User: The target is a transcriptional regulator with an XRE-family HTH domain from Armatimonadia, or possibly one domain of it.

Target sequence: MPRGDTRLRTESGQLNQIAERLRARRRVLKLTQEQLCGRLADVTSSRWIAARKEIVHLEAGTRIVSDLELLALAQALDCPPNWLLTGEEATPKTSA

Starting nanobody, numbered sequentially along the chain: EVQLLESGGGLVQPGGSLRLSCAASGFFFSYSNMSWVRQAPGKGPEWVSGIDVIFGEIYYADSVKGRFTISRDNSKNTLYLQMNSLRAEDTAVYYCARVLLPGRLGSMLYRGQGTLVTVSS

Expert: Every structure and effect described here comes from computational prediction, with nothing measured.

User: What does F55L do in the binder's CDR2?

Expert: It is predicted to impair binding, so the starting design remains the running best. Phe55 lies against the target's Thr44 and Arg47. The leucine cannot be placed reliably, which leaves the structural reason uncertain.

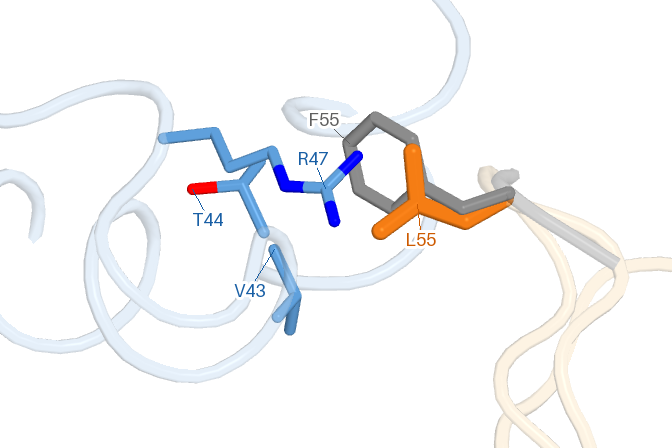
F55L beside target Val43, Thr44 and Arg47, with the old side chain gray, the new one orange and target residues blue. Here and below, any dashes link polar atoms that lie close in one sampled model; a bond that most other predictions lack is treated as absent in the text.

User: How about F28Y, in CDR1?

Expert: Predicted binding is about the same, and Phe28 stays. Phenylalanine rests on the target's Pro80 and Ala90, while tyrosine meets Cys79, Pro80 and Pro92. This proline-rich patch seems to accept either ring, with no evident benefit from the hydroxyl.

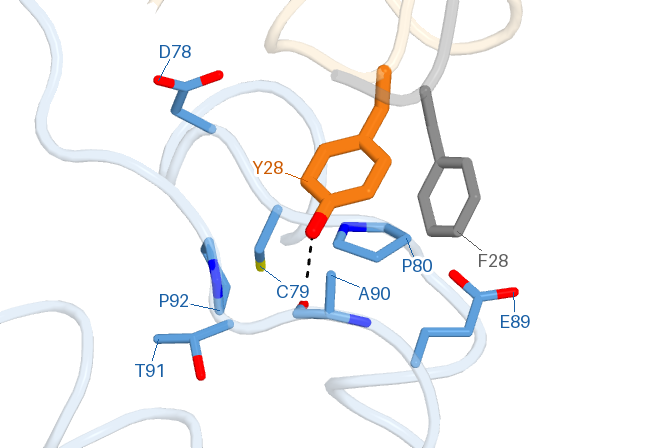
F28Y with target Cys79, Pro80, Ala90 and Pro92.

User: And L101N, in CDR3?

Expert: This design outperforms the start in silico and becomes the running best. Leu101 touches the target's Asp42 and Ser45, whereas asparagine keeps only Asp42. The contacts alone don't explain the gain, though a polar amide may suit these polar neighbors better than a hydrophobic side chain does.

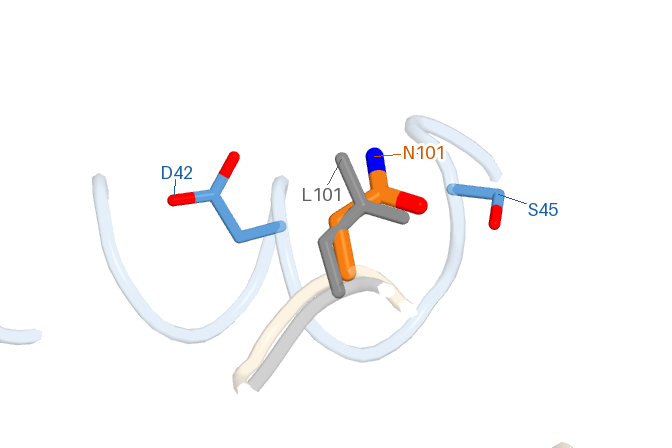
L101N next to target Asp42 and Ser45.

User: With Asn101 in place, what does R104K do in the same loop?

Expert: It is computed to be roughly neutral and is not kept. In the running best, Arg104 only grazes the target's Asp42, and lysine finds no lasting partner. Trading one positive side chain for another at such a marginal contact apparently matters little.

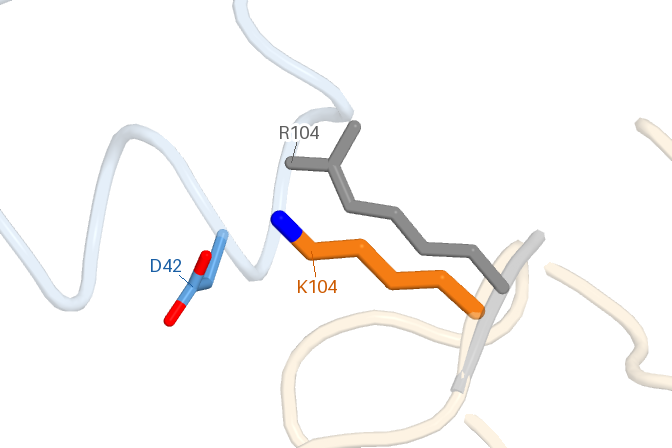
R104K near target Asp42.

User: What about S32G in CDR1 together with Y59T in CDR2?

Expert: The pair leaves predicted binding essentially unchanged, so the running best stands. Serine and glycine at binder position 32 both just brush the target's Gln75. Threonine gives up Tyr59's faint contact with target Ser45 and Arg47. Elsewhere, binder Asn33 loses a hydrogen bond to Gln75, while Ile54 gains contact with that residue and Asn101 hydrogen-bonds to Ser45 and the backbone of target Asp42. These shifts may offset one another.

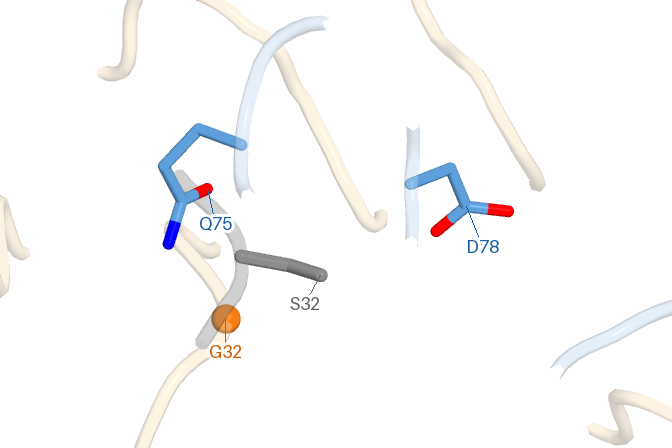
S32G with target Gln75 and Asp78.

User: How does V53W in CDR2 fare with L109G in CDR3?

Expert: Together they are predicted to destabilize the complex severely, and both are dropped. Val53 hardly reaches the target's Gln75, while tryptophan hydrogen-bonds to it and presses against Leu71. Binder position 109 trades a glancing contact with target Arg39 for one with Ala96. Although binder Tyr59 gains a hydrogen bond to target Ser45, Tyr31 and Asn33 in CDR1 lose theirs to Gln75. The bulky indole may displace them, but glycine could also loosen CDR3.

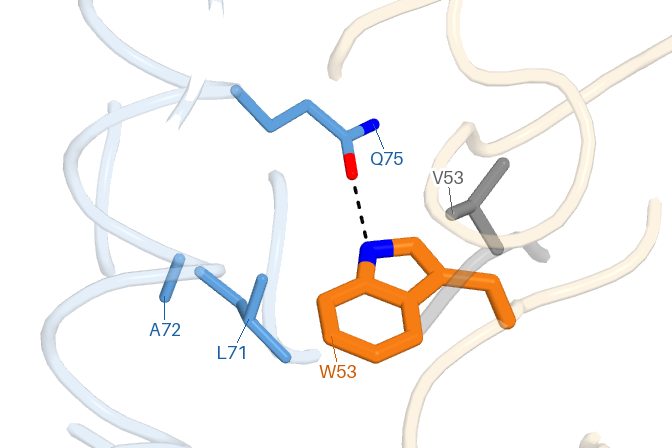
V53W among target Leu71, Ala72 and Gln75.

User: What happens with Y110N, in CDR3?

Expert: The mutation is computed to be unfavorable and is set aside. Tyr110 hydrogen-bonds to the target's Asp78, and asparagine, probably too short, makes no persistent contact. Binder Asn33 and Arg98 also lose contacts with target Gln75, although Ile54 gains one.

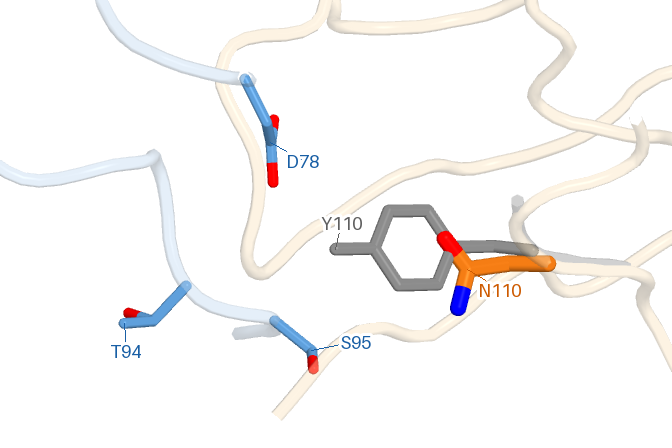
Y110N with target Asp78, Thr94 and Ser95.

User: And Y110F at the same position?

Expert: It also underperforms in silico, so Tyr110 stays. Phenylalanine keeps the ring but lacks the hydroxyl that bonds to target Asp78, and binder Arg98 again loses its hydrogen bond to the backbone of target Gln75. Both replacements suggest that this design needs a hydrogen-bond donor with tyrosine's reach.

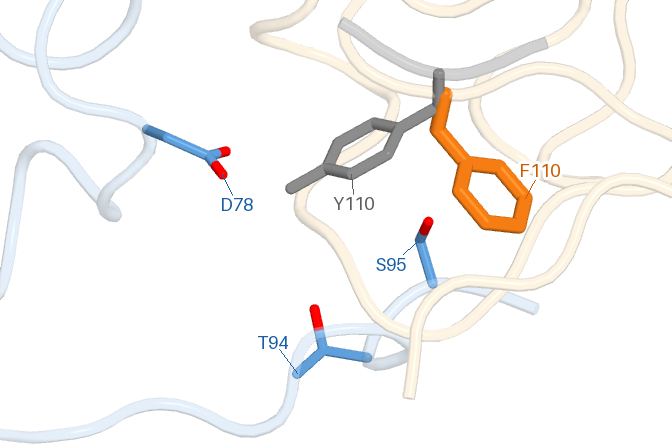
Y110F near target Asp78, Thr94 and Ser95.

User: What comes of pairing I54V in CDR2 with N101K in CDR3?

Expert: The pair is predicted to diminish binding sharply and is discarded. Ile54 covers the target's Leu71 and Ala72, but the smaller valine reaches only Leu71. Lys101 lies against target Asp42 as asparagine does, forming no salt bridge despite its charge. Binder Tyr110 also loses its bond to target Asp78. Reduced hydrophobic contact may contribute, but the two effects cannot be separated.

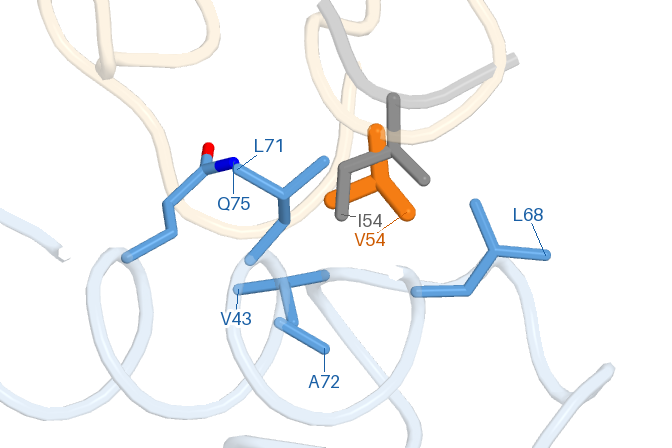
I54V with target Val43, Leu68, Leu71 and Ala72.

User: What does R98N do in CDR3?

Expert: It is computed to be strongly unfavorable, and Arg98 is retained. Arginine forms a salt bridge with the target's Asp78 and a hydrogen bond to the Gln75 backbone. The short, neutral asparagine holds neither, and binder Asn33 loses contacts with Gln75 too. Arginine's length and charge probably help organize this part of the interface.

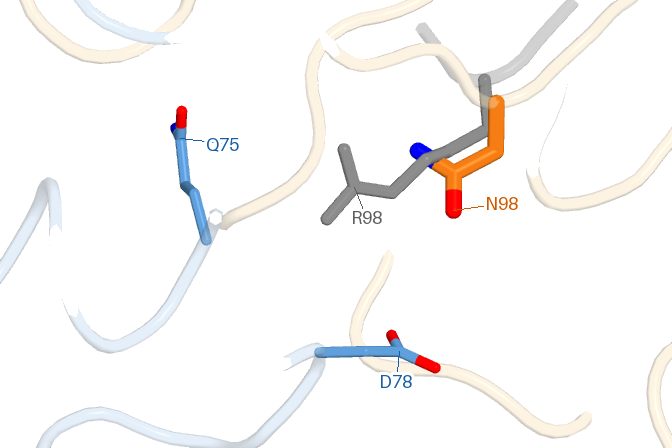
R98N beside target Gln75 and Asp78.

User: How about F28R in CDR1 with D52E in CDR2?

Expert: This design underperforms the running best in silico and is not adopted. Phe28 here spans the target's Pro80, Thr91 and Pro92. Arginine keeps only Pro80 and adds a salt bridge to Glu89. Asp52 skims target Val43, and glutamate skims both Val43 and Ser45, while binder Tyr59 gains a hydrogen bond to Ser45. The new polar contacts may not repay the lost aromatic packing, though Glu52 could share the blame.

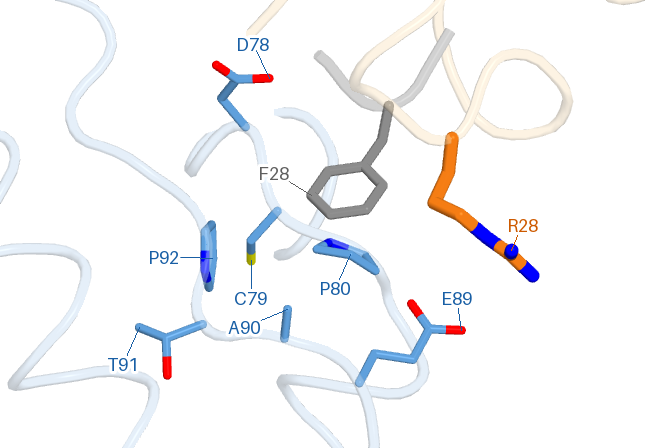
F28R with target Pro80, Glu89, Thr91 and Pro92.

User: What does F55L do now that the binder carries Asn101?

Expert: Again it is predicted to impair binding, so Phe55 stays. Leucine keeps the contact with target Arg47 but loses Thr44. A broad, flat ring seems better able to cover both, and aromatic faces generally pair well with arginine.

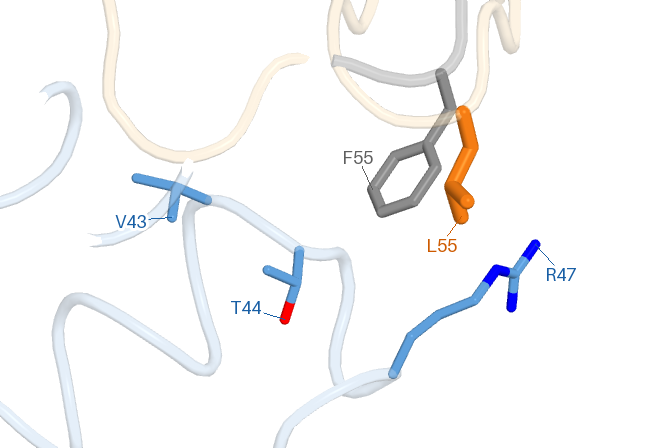
F55L against target Val43, Thr44 and Arg47.

User: And R98Y with N101T, both in CDR3?

Expert: They are predicted to destabilize the complex, and neither is kept. Tyr98 touches and hydrogen-bonds to the target's Asp78, but lacks arginine's salt bridge and its bond to the Gln75 backbone. Thr101 has less contact with target Asp42 than asparagine does. Binder Tyr110 lets go of Asp78, and Asn33 loses contacts with Gln75 as Ile54 gains one. The missing charge is a plausible cause, although it is not isolated here.

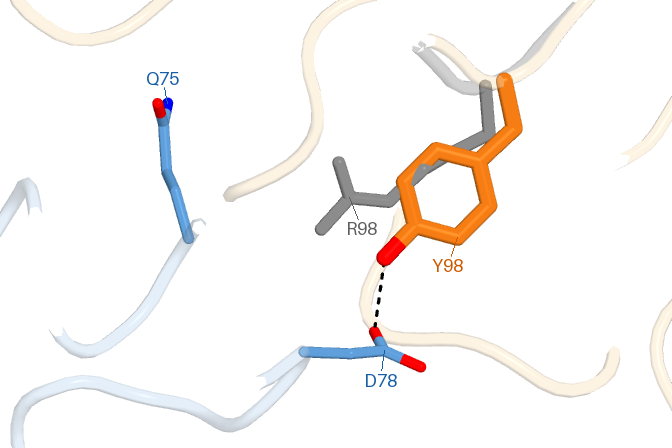
R98Y with target Gln75 and Asp78.

User: What is the effect of S32Y, in CDR1?

Expert: It is predicted to boost binding, giving a new running best. Serine scarcely reaches the target's Gln75, whereas tyrosine settles against it, probably filling space left open before. Binder Tyr59 also gains a hydrogen bond to target Ser45, while Arg98 gives up its bond to the Gln75 backbone.

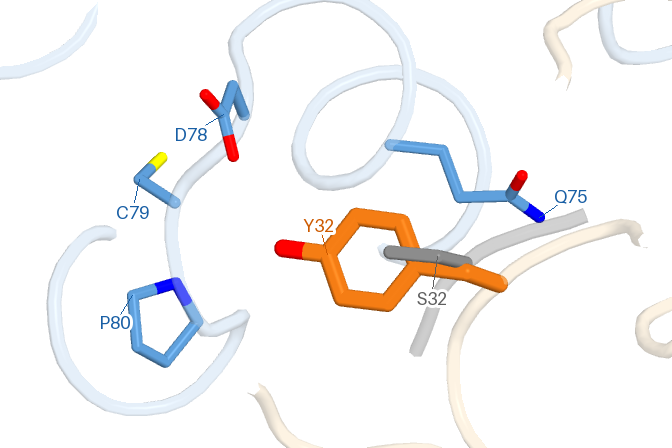
S32Y alongside target Gln75, Asp78, Cys79 and Pro80.

User: On that design, what about N33Q in CDR1 plus R104S in CDR3?

Expert: The combination underperforms by a wide margin in silico and is dropped. Asn33 hydrogen-bonds to the target's Gln75 and to the Val43 backbone. The longer glutamine still touches Gln75 but, of those bonds, keeps only the one from its own backbone. Serine removes the salt bridge that Arg104 now makes with target Asp42. Nearby contacts rearrange as well, with binder Phe28 leaving target Pro80 and Tyr32 moving from target Gln75 to Cys79. Either mutation could be responsible.

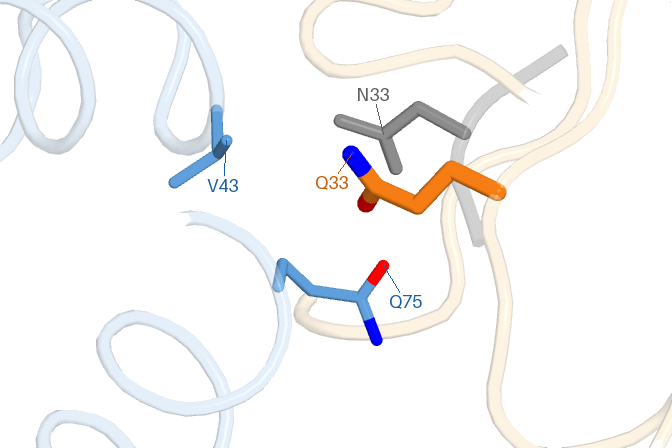
N33Q with target Val43 and Gln75.

User: How does Y32T compare in CDR1?

Expert: Threonine is predicted to diminish binding, so Tyr32 remains. Like serine and glycine, it makes only slight contact with the target's Gln75, which supports the idea that this spot favors a large side chain. New contacts elsewhere, including binder Tyr31 with target Leu71, apparently do not compensate.

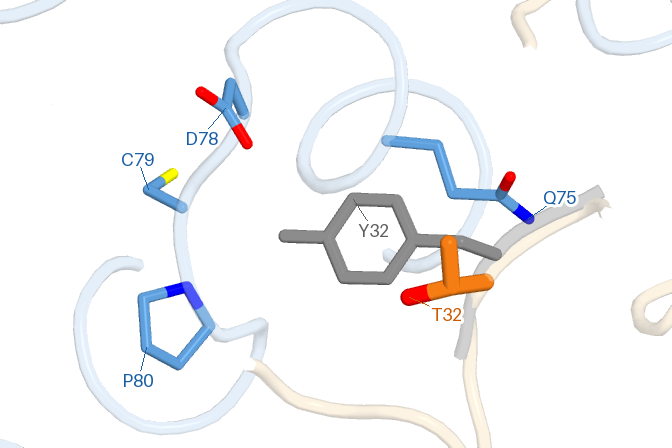
Y32T near target Gln75, Asp78, Cys79 and Pro80.

User: What about D52N in CDR2 with L100Y in CDR3?

Expert: The pair is computed to be favorable, and this design becomes the running best. Where Asp52 only grazes the target's Val43, asparagine hydrogen-bonds to that residue's backbone and to Ser45. Its amide can donate hydrogen bonds, which a carboxylate cannot. Tyr100 keeps leucine's contacts with target Arg39 and Val43, extends to Ala76 and Asp78, and hydrogen-bonds to Arg39 and Asp78.

Binder Tyr32 and Asn101 gain hydrogen bonds to the target's Cys79 backbone and Asp42, respectively, while Arg98 and Tyr110 lose their bonds to Asp78. Neither mutation can be credited alone.

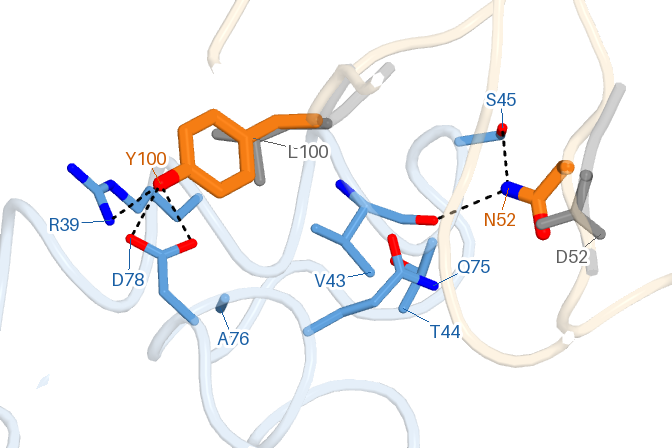
L100Y and D52N with target Arg39, Val43, Ser45, Ala76 and Asp78.

User: What does N52Y do from there?

Expert: It is predicted to impair binding greatly, and Asn52 stays. Tyrosine lies across the target's Val43, Thr44 and Ser45 but forfeits asparagine's hydrogen bonds. Binder Arg98 regains its salt bridge to target Asp78 without rescuing the design. Well-placed polar bonds seem to matter more here than added bulk.

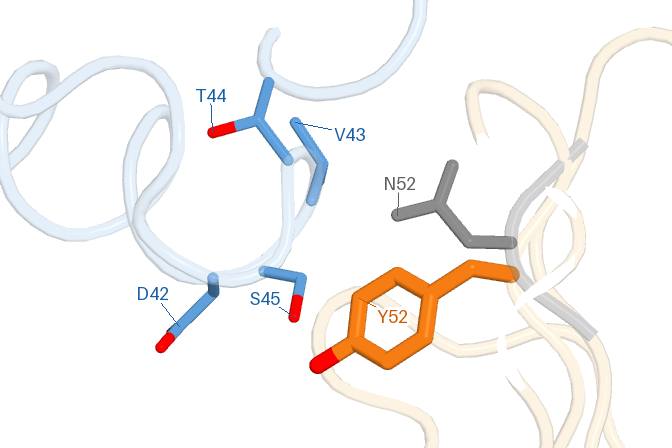
N52Y beside target Val43, Thr44 and Ser45.

User: And Y100L with L109Q, both in CDR3?

Expert: These mutations are predicted to improve binding, and both pass into the running best. The restored Leu100 sits against the target's Arg39, Asp42 and Val43, giving up tyrosine's hydrogen bonds. Leu109 touches target Asp78, whereas glutamine has no stable contact. Binder Tyr32 now touches and hydrogen-bonds to Asp78, releasing the Cys79 backbone, and Asn101 loses its hydrogen bond to Asp42. Clearing space around Asp78 may let Tyr32 engage it, but each mutation's share is unknown.

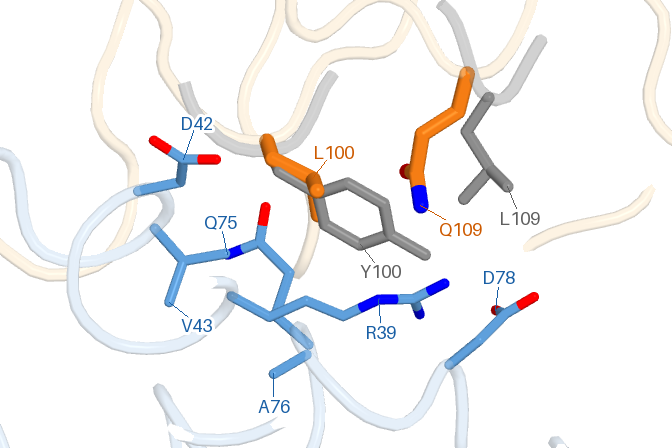
Y100L and L109Q with target Arg39, Asp42, Val43 and Asp78.

User: Which design is best overall?

Expert: It is the one carrying S32Y, D52N, L101N and L109Q: EVQLLESGGGLVQPGGSLRLSCAASGFFFSYYNMSWVRQAPGKGPEWVSGINVIFGEIYYADSVKGRFTISRDNSKNTLYLQMNSLRAEDTAVYYCARVLNPGRLGSMQYRGQGTLVTVSS

It far outperforms the starting nanobody in silico, and its interface is predicted with confidence.

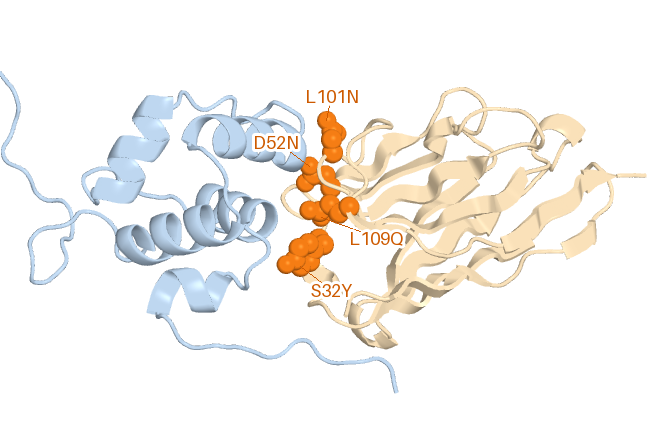
The whole final complex, with the target pale blue, the binder pale orange and side chains that differ from the start as orange spheres.

User: What does this target want from a binder?

Expert: The predictions favor a polar network around the target's Gln75 and Asp78. On the binder, that means a large side chain such as Tyr32 reaching both, a long positive Arg98 pairing with Asp78, and Asn33 and the Tyr31 backbone bonding to Gln75. Tyrosine is also preferred at position 110 in earlier designs, though its bond to Asp78 is absent from the best one.

Along the target's Asp42 to Ser45, the favored designs place compact amides at binder positions 52 and 101, with Leu100 alongside. Around these polar contacts they keep an aromatic ring at position 28 for the target's prolines, Ile54 for target Leu71 and Ala72, and Phe55 for target Thr44 and Arg47.

The predictions argue against a bulky ring at binder position 52, a small residue at 32, leucine at 55 and removal of the charge at 98. They also disfavor designs that gain new contacts while broadly disrupting CDR1's hydrogen bonds to the target's Gln75.